# Minibinder design against a Microbacterium conjugal transfer protein

The target was a conjugal transfer protein from Microbacterium, possibly a single domain of it.

Target sequence: MIRAEDVAATLERGRRNAEVRMTETVEVGTFKDDVDSDGAPIRVPVVTRYSGIGRIKYESLTLTDTDKSAQVVAVQRPLLSIPVTSPRLHDGDEVKVTASASDGLLVDRTYSVEGAPQAGQTTSHRYPLKELS

Starting binder sequence: SFSEKEIEEVLNYVDRMLKEALKEEKDKDLAEILKDIFRIYLYGAISEKEYKEALDMVLTGYWDEKVEEALEKIFKKIEEVENR

Co-folded model of the target and the binder:
Amino acid sequence: MIRAEDVAATLERGRRNAEVRMTETVEVGTFKDDVDSDGAPIRVPVVTRYSGIGRIKYESLTLTDTDKSAQVVAVQRPLLSIPVTSPRLHDGDEVKVTASASDGLLVDRTYSVEGAPQAGQTTSHRYPLKELS
Amino acid sequence: SFSEKEIEEVLNYVDRMLKEALKEEKDKDLAEILKDIFRIYLYGAISEKEYKEALDMVLTGYWDEKVEEALEKIFKKIEEVENR
Repeated sequence: MIRAEDVAATLERGRRNAEVRMTETVEVGTFKDDVDSDGAPIRVPVVTRYSGIGRIKYESLTLTDTDKSAQVVAVQRPLLSIPVTSPRLHDGDEVKVTASASDGLLVDRTYSVEGAPQAGQTTSHRYPLKELS
Repeated sequence: SFSEKEIEEVLNYVDRMLKEALKEEKDKDLAEILKDIFRIYLYGAISEKEYKEALDMVLTGYWDEKVEEALEKIFKKIEEVENR
């Protein structure tokens, strides 16, 4: 017999396991152009929809090559994952990476959310992104 | 609803597919969590919607072609057993 407490423990273990893989810190929402006290251009938040941990990973897409070869060409598309308890993100939301434990080159990159979360049983909390800069 | 025999059959298949796809020590916990999610679903302790949400939650931020292939095989196995 499966007890309710065993179900809850399993789901909590799963949540913790997934969050260990979220090595980025992101701010998601709308931003506007502004200047700092020295007159340097900055992007400031207008509406913050989510601020917290996440994961940016590039997904390879395979394209079929020309009529003279069967060469496969991979195209890299960035995807954002955030905890399942987070607010739902909207198409056109902007994403700024403020820190990364896995790849410092991600820091200060910005993206926009493209469409709904990627479909499927394993991907509903992955948001396709378009790199803005 | 799945009979006890059907549950045993599917869980043995799940165990086989996940062990093949998640061979490394660092992935041992993930493999056990995934198997437990399939188990609580097959015994009816969570709904189909809850089970899909649980799998999606556990795999959030995890991208591995071998794991996705294993999961597709498991989904097909469950569907086949369900449709007997």

All structures and binding effects here were computed rather than measured, and may be mistaken.

## The binder's second and third helices

The first variant was Glu32Asn+Ala45Val+Ile46Val. Binder Glu32 had grazed target Arg13, while in the loop after helix 2, Ala45 lay against target Ile2 and Ile46 brushed target Val7. The edits produced much weaker predicted binding, so the starting design remained the incumbent, the best design so far. Val45 reached both target Ile2 and Val7, Val46 kept its light contact, and Asn32 had no lasting partner. These small changes did not explain the loss.

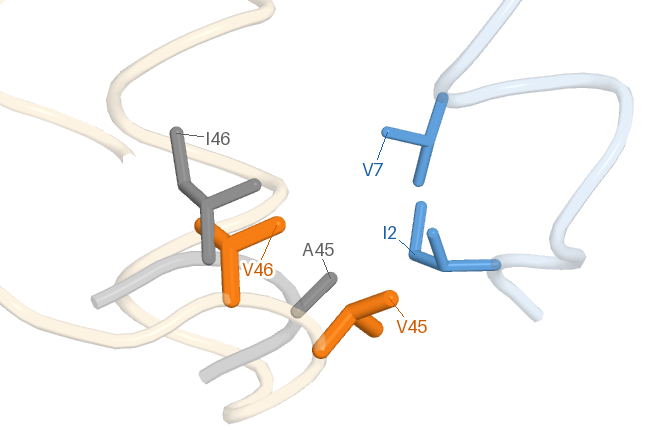
Ala45Val and Ile46Val near target Ile2 and Val7, with old side chains gray, new ones orange and target residues blue. Throughout, dashed lines are the polar contacts of just the one model drawn; a bond that most other predictions lack is treated as absent in the text.

Leu59Thr replaced a helix 3 residue that only skimmed target Arg21. The computed verdict was detrimental. Threonine kept the same marginal contact, so the cost may have lain within the binder, since threonine suits a helix less well than leucine.

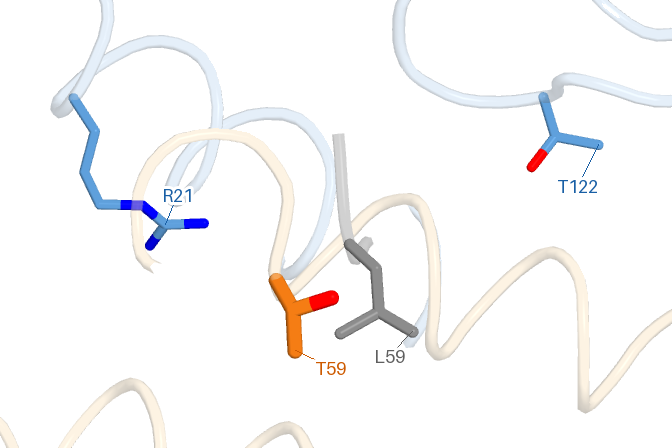
Leu59Thr beside target Arg21 and Thr122.

Val58Phe+Leu59Glu also altered the neighbouring valine, which rested on target Gly14 and hydrogen-bonded to target Arg21 through its backbone. This binder was predicted to be far weaker than the incumbent. It shifted position, the hydrogen bond disappeared, and binder Met57 lost target Leu11 and Val84. Phe58 still met target Gly14 and may have propped the helices apart, although Glu59, now out of contact, could have contributed.

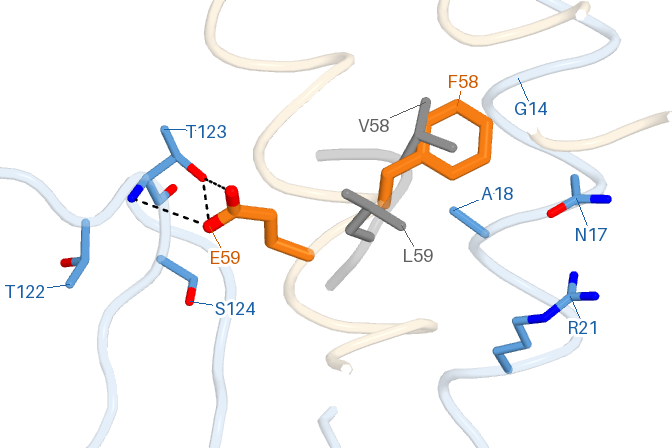
Val58Phe and Leu59Glu near target Gly14, Ala18 and Arg21.

Tyr51Phe+Tyr62Trp exchanged two helix 3 aromatics, the first without a stable target contact and the second lying against target Arg21. Adding these edits was expected to make little difference to binding, and they were not kept. Phe51 stayed clear of the target and Trp62 still met target Arg21, suggesting that either ring could accommodate the arginine.

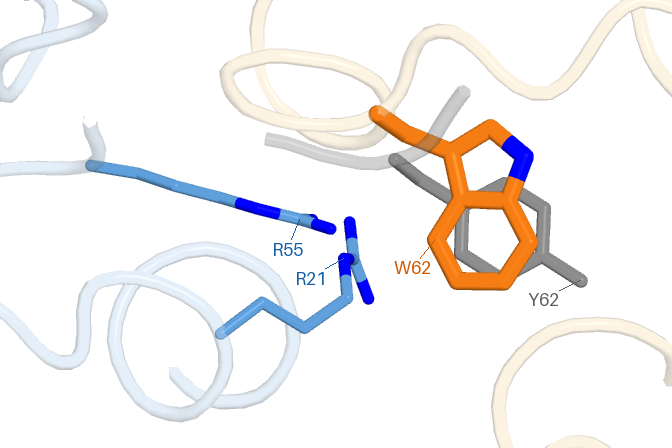
Tyr62Trp beside target Arg21 and Arg55.

Asp36Ser+Val58Asp+Phe75Ala changed helix 2's salt-bridge partner for target Arg13, the valine on target Gly14, and a helix 4 residue outside the interface. This form was modelled as gripping the target far less tightly, and could not be placed reliably. A lost charge pair, a buried carboxylate or a hollowed binder core could each have been responsible.

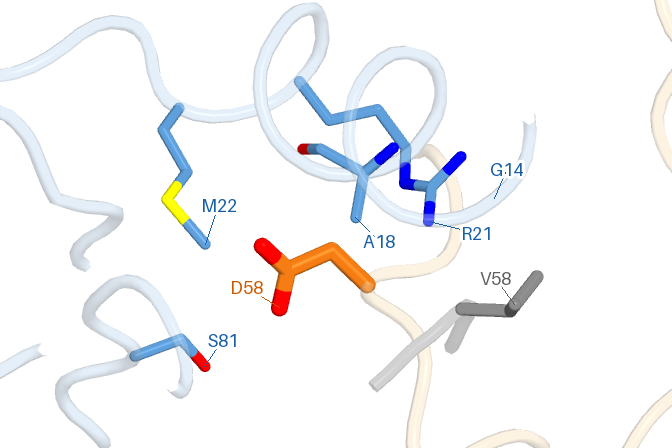
Val58Asp near target Gly14, Ala18 and Arg21, with the variant laid onto the earlier design's pose.

## Along the target's helix

Leu30His altered a helix 2 residue that lightly touched target Asn17. The variant behaved in the predictions as a severely compromised binder, with no dependable placement on the target. So faint a contact seemed unlikely to account for this, and the leucine may instead have supported the binder's fold in a way the more polar histidine could not.

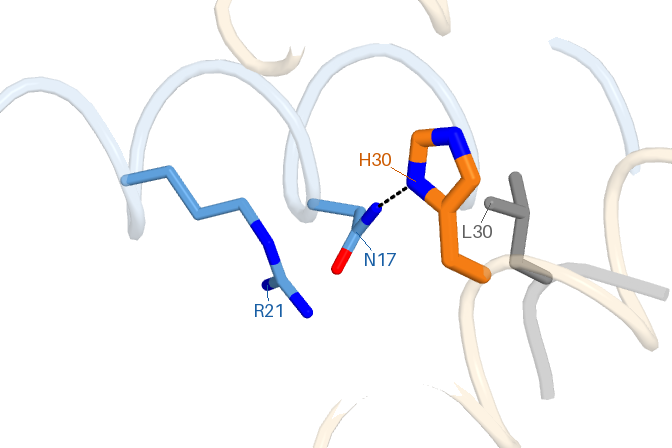
Leu30His near target Asn17 and Arg21.

In Asp29Pro+Phe75Leu, the helix 2 aspartate had grazed target Arg13 and Asn17, while the phenylalanine had no persistent contact. The pair produced weaker predicted binding. Pro29 brushed only target Asn17, the binder shifted, and its Trp63 lost target Leu79 and Arg126. Either removing a charge near the arginine or changing the binder's internal packing might have caused the movement.

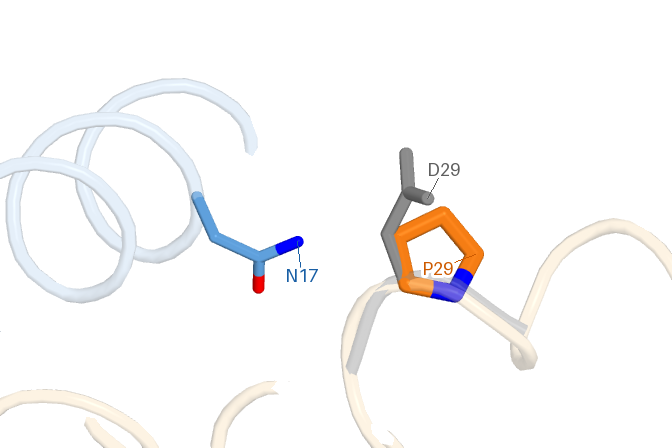
Asp29Pro near target Asn17, with the old binder laid onto the new pose.

Val58Leu changed only the valine over target Gly14. The computed verdict was strongly detrimental. Leucine still met the glycine but lost the backbone hydrogen bond to target Arg21, and binder Met57 again left target Leu11 and Val84. Because glycine has no side chain, a neighbouring helix can approach it closely, and even one extra carbon apparently spoiled that fit.

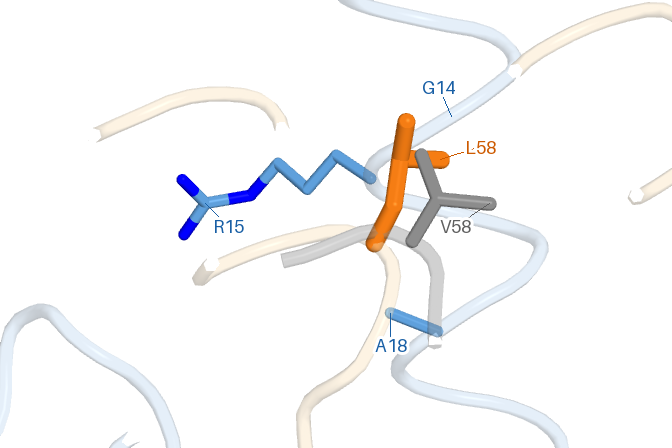
Val58Leu against target Gly14, Arg15 and Ala18.

Glu32Pro+Glu68Asn removed two peripheral charges, which had skimmed target Arg13 and Arg126 respectively. This binder was predicted to be comparable to the incumbent and was set aside. Pro32 kept its faint contact and Asn68 had none. Binder Asp27 gained bonds to target Asn17 and Arg21, and binder Ile40 reached target Thr10. Either the glutamates mattered little or these gains offset their removal.

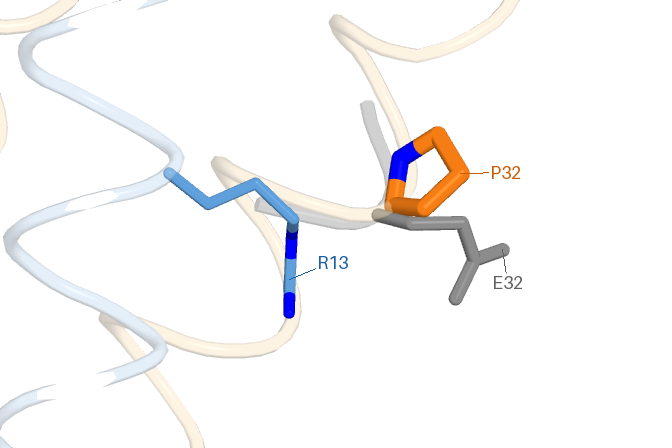
Glu32Pro beside target Arg13.

Ala54Asp placed a charge in helix 3 where alanine had just reached target Leu11. The edit was expected to weaken binding. Asp54 hydrogen-bonded to target Thr123 and formed a salt bridge with target Arg126, but the binder sat in a different pose. Satisfying the carboxylate probably cost more in overall fit than the new bonds returned.

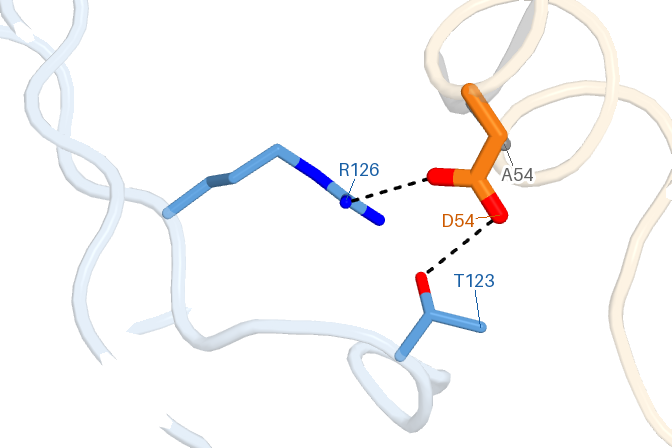
Ala54Asp with target Thr123 and Arg126, with the old binder laid onto the new pose.

## The end of helix 3 and the periphery

Ile40Phe+Thr60Asn+Gly61Pro spanned two regions. Binder Ile40 had covered target Ile2 and Val7. Binder Thr60 had met target Met22 and hydrogen-bonded through its backbone to target Arg21, while binder Gly61 only skimmed target Arg21, Arg55 and Ser81. This form was predicted to grip more tightly and became the incumbent.

Phe40 extended its coverage to target Thr10. Asn60 hydrogen-bonded to target Ser81 and Ile82 and lay against target His125, and Pro61 nestled among target Ala18, Arg21, Met22 and Arg55. Fuller packing plausibly outweighed losses such as binder Val58's backbone hydrogen bond, although no edit could be credited individually.

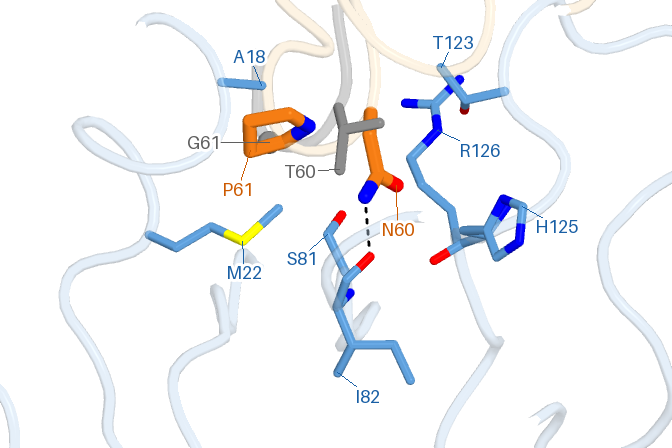
Thr60Asn and Gly61Pro among target Ala18, Met22, Ser81, Ile82 and His125.

Met17Glu+Glu65Lys changed residues in helices 1 and 4, neither in sustained contact with the target. The variant behaved as an improved binder in the predictions and became the incumbent. Glu17 remained outside the interface, while Lys65 just reached target Glu59. Elsewhere, binder Glu25 replaced Asp27 as the partner of target Arg21, binder Asp29 paired with target Arg13, and binder Lys26 no longer crowded target Arg21 with a like charge. Better charge matching was a plausible cause.

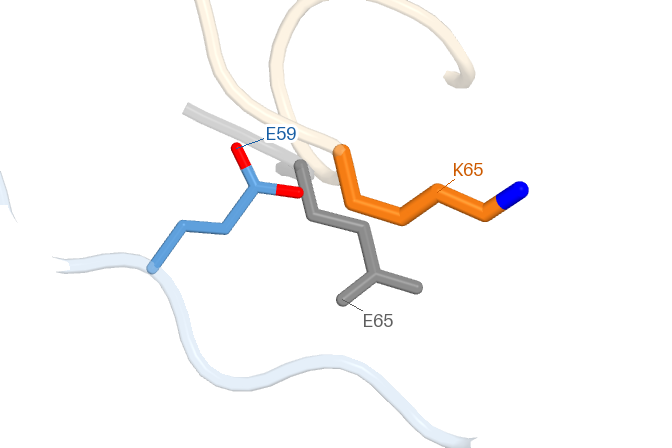
Glu65Lys near target Glu59, with the old binder laid onto the new pose.

Glu48Leu+Lys49Glu altered two helix 3 residues that had no regular target partner. The edits produced weaker predicted binding. Neither new side chain engaged the target, yet salt bridges rearranged, binder Ile37 lost target Leu11, and binder Pro61 lost its backbone hydrogen bond to target Arg55. The effect was presumably indirect.

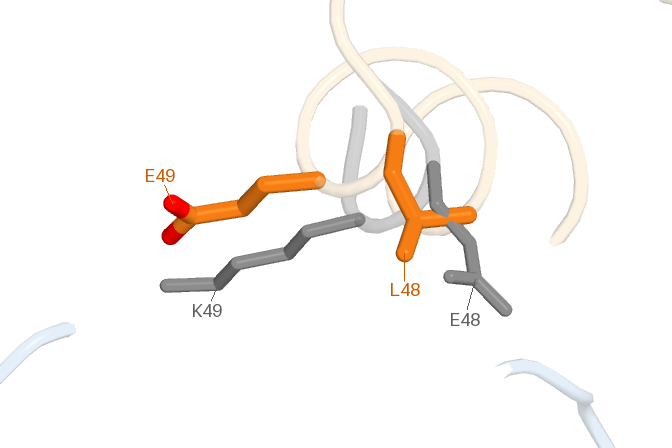
Glu48Leu and Lys49Glu, with the old binder laid onto the new pose and no target residue close enough to draw.

## The packing surface and its surroundings

Pro61Leu replaced the proline seated among target Ala18, Arg21, Met22 and Arg55. The computed verdict was strongly detrimental. Leucine retained target Ala18, Met22 and the backbone hydrogen bond to Arg55, but no longer nestled against either arginine. Although binder Trp63 gained contacts, binder Glu25 and Asp56 lost salt bridges. Proline's compact, rigid ring probably both filled this site and positioned its neighbours.

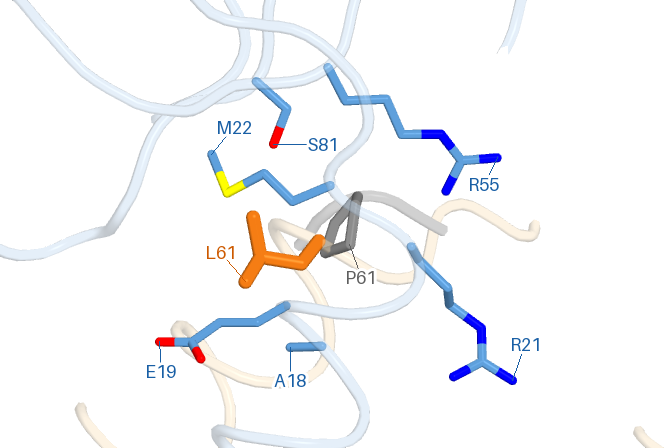
Pro61Leu among target Ala18, Arg21, Met22 and Arg55.

Glu32His+Ala45Ile changed a glutamate that by then formed a salt bridge with target Arg13, along with the alanine on target Ile2. This binder was predicted to be weaker than the incumbent. His32 made no lasting contact, Ile45 still met target Ile2, and binder Ile37 lost target Leu11. The lost charge pair may have mattered, as may crowding at position 45, which had also been enlarged in the first variant.

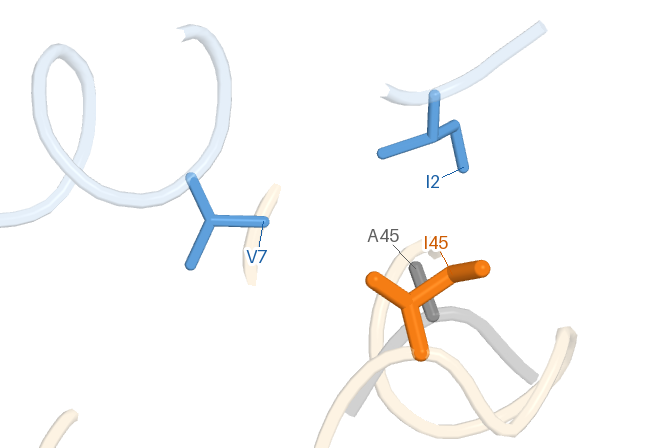
Ala45Ile beside target Ile2 and Val7.

In Asp36Ser+Val58Ser+Tyr62Trp, the aspartate had only grazed target Thr10 and the valine sat on target Gly14. The tyrosine lay against target Arg21, with its backbone hydrogen-bonded to target Lys57. Adding these edits was expected to weaken binding greatly. Ser36 kept its light contact, Ser58 merely brushed target Gly14 and Ala18, and Trp62 lacked the backbone bond. Since tryptophan had been tolerated earlier, the small, polar Ser58 was the likeliest cause, though it was not tested alone.

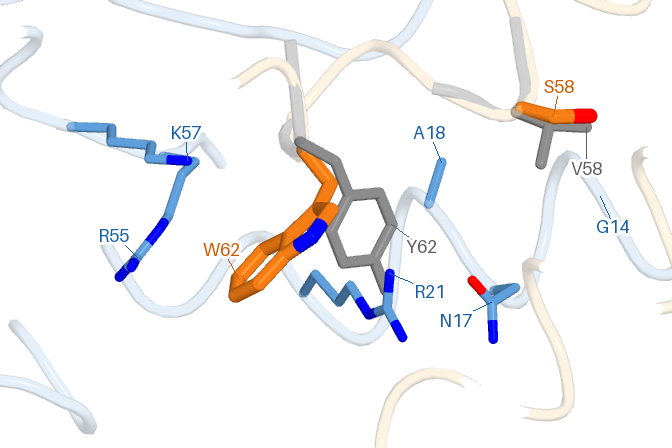
Tyr62Trp and Val58Ser near target Gly14, Ala18, Arg21 and Lys57.

Tyr51Leu replaced a helix 3 residue with no stable target contact. This form was predicted to grip more tightly and became the incumbent. Leu51 also stayed clear of the target, binder Tyr62 lost its bond to target Lys57, and binder Asp64 approached the like charge of target Glu59. The contacts did not explain the gain. Leucine may have suited the binder's own packing better than an aromatic ring, as phenylalanine had brought no evident benefit.

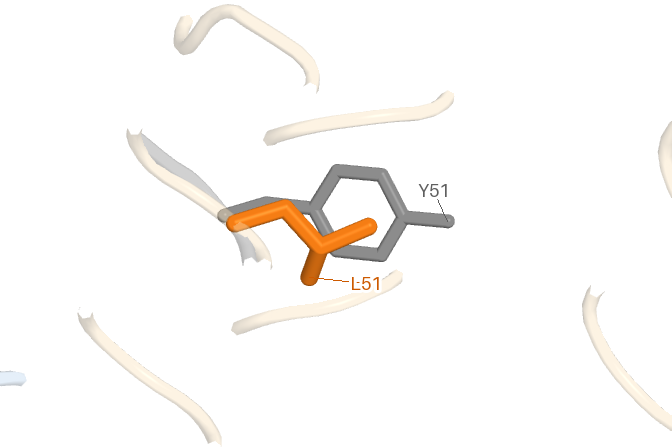
Tyr51Leu, with no target residue close enough to draw.

## The interface as a whole

The best design carried Met17Glu+Ile40Phe+Tyr51Leu+Thr60Asn+Gly61Pro+Glu65Lys. It was predicted to bind far better than the starting design, with a confidently modelled interface.

Final binder sequence: SFSEKEIEEVLNYVDRELKEALKEEKDKDLAEILKDIFRFYLYGAISEKELKEALDMVLNPYWDKKVEEALEKIFKKIEEVENR

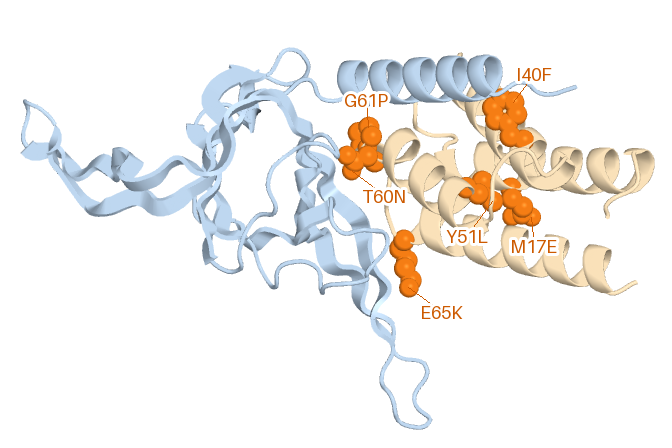
The final complex, with the target pale blue, the binder pale orange and side chains that differ from the start as orange spheres.

The predictions favored a continuous nonpolar surface along the target's helix. Binder Phe40, Tyr43, Ala45 and Ile46 covered the patch around target Ile2 and Val7, binder Ile37 and Met57 met target Leu11, and binder Ile33 and Val58 flanked target Gly14. Position 58 appeared to need a compact hydrophobic side chain, since every variant with a larger or polar one fared much worse.

At the end of helix 3, the predictions favored asparagine at 60 for hydrogen bonding, proline at 61 beside target Ala18 and Met22, and an aromatic ring at 62 against target Arg21. Acidic binder residues suited the basic rim, where Glu25 paired with target Arg21, Arg55 and Lys57, and Asp56 with target Arg126.

The predictions argued against a charge at binder position 54, histidine at 30, threonine at 59, leucine at 61 and, less certainly, extra bulk at 45. They favored preserving the close fit of the helices over adding individual bonds, and preferred leucine at 51 even though it lay outside the interface.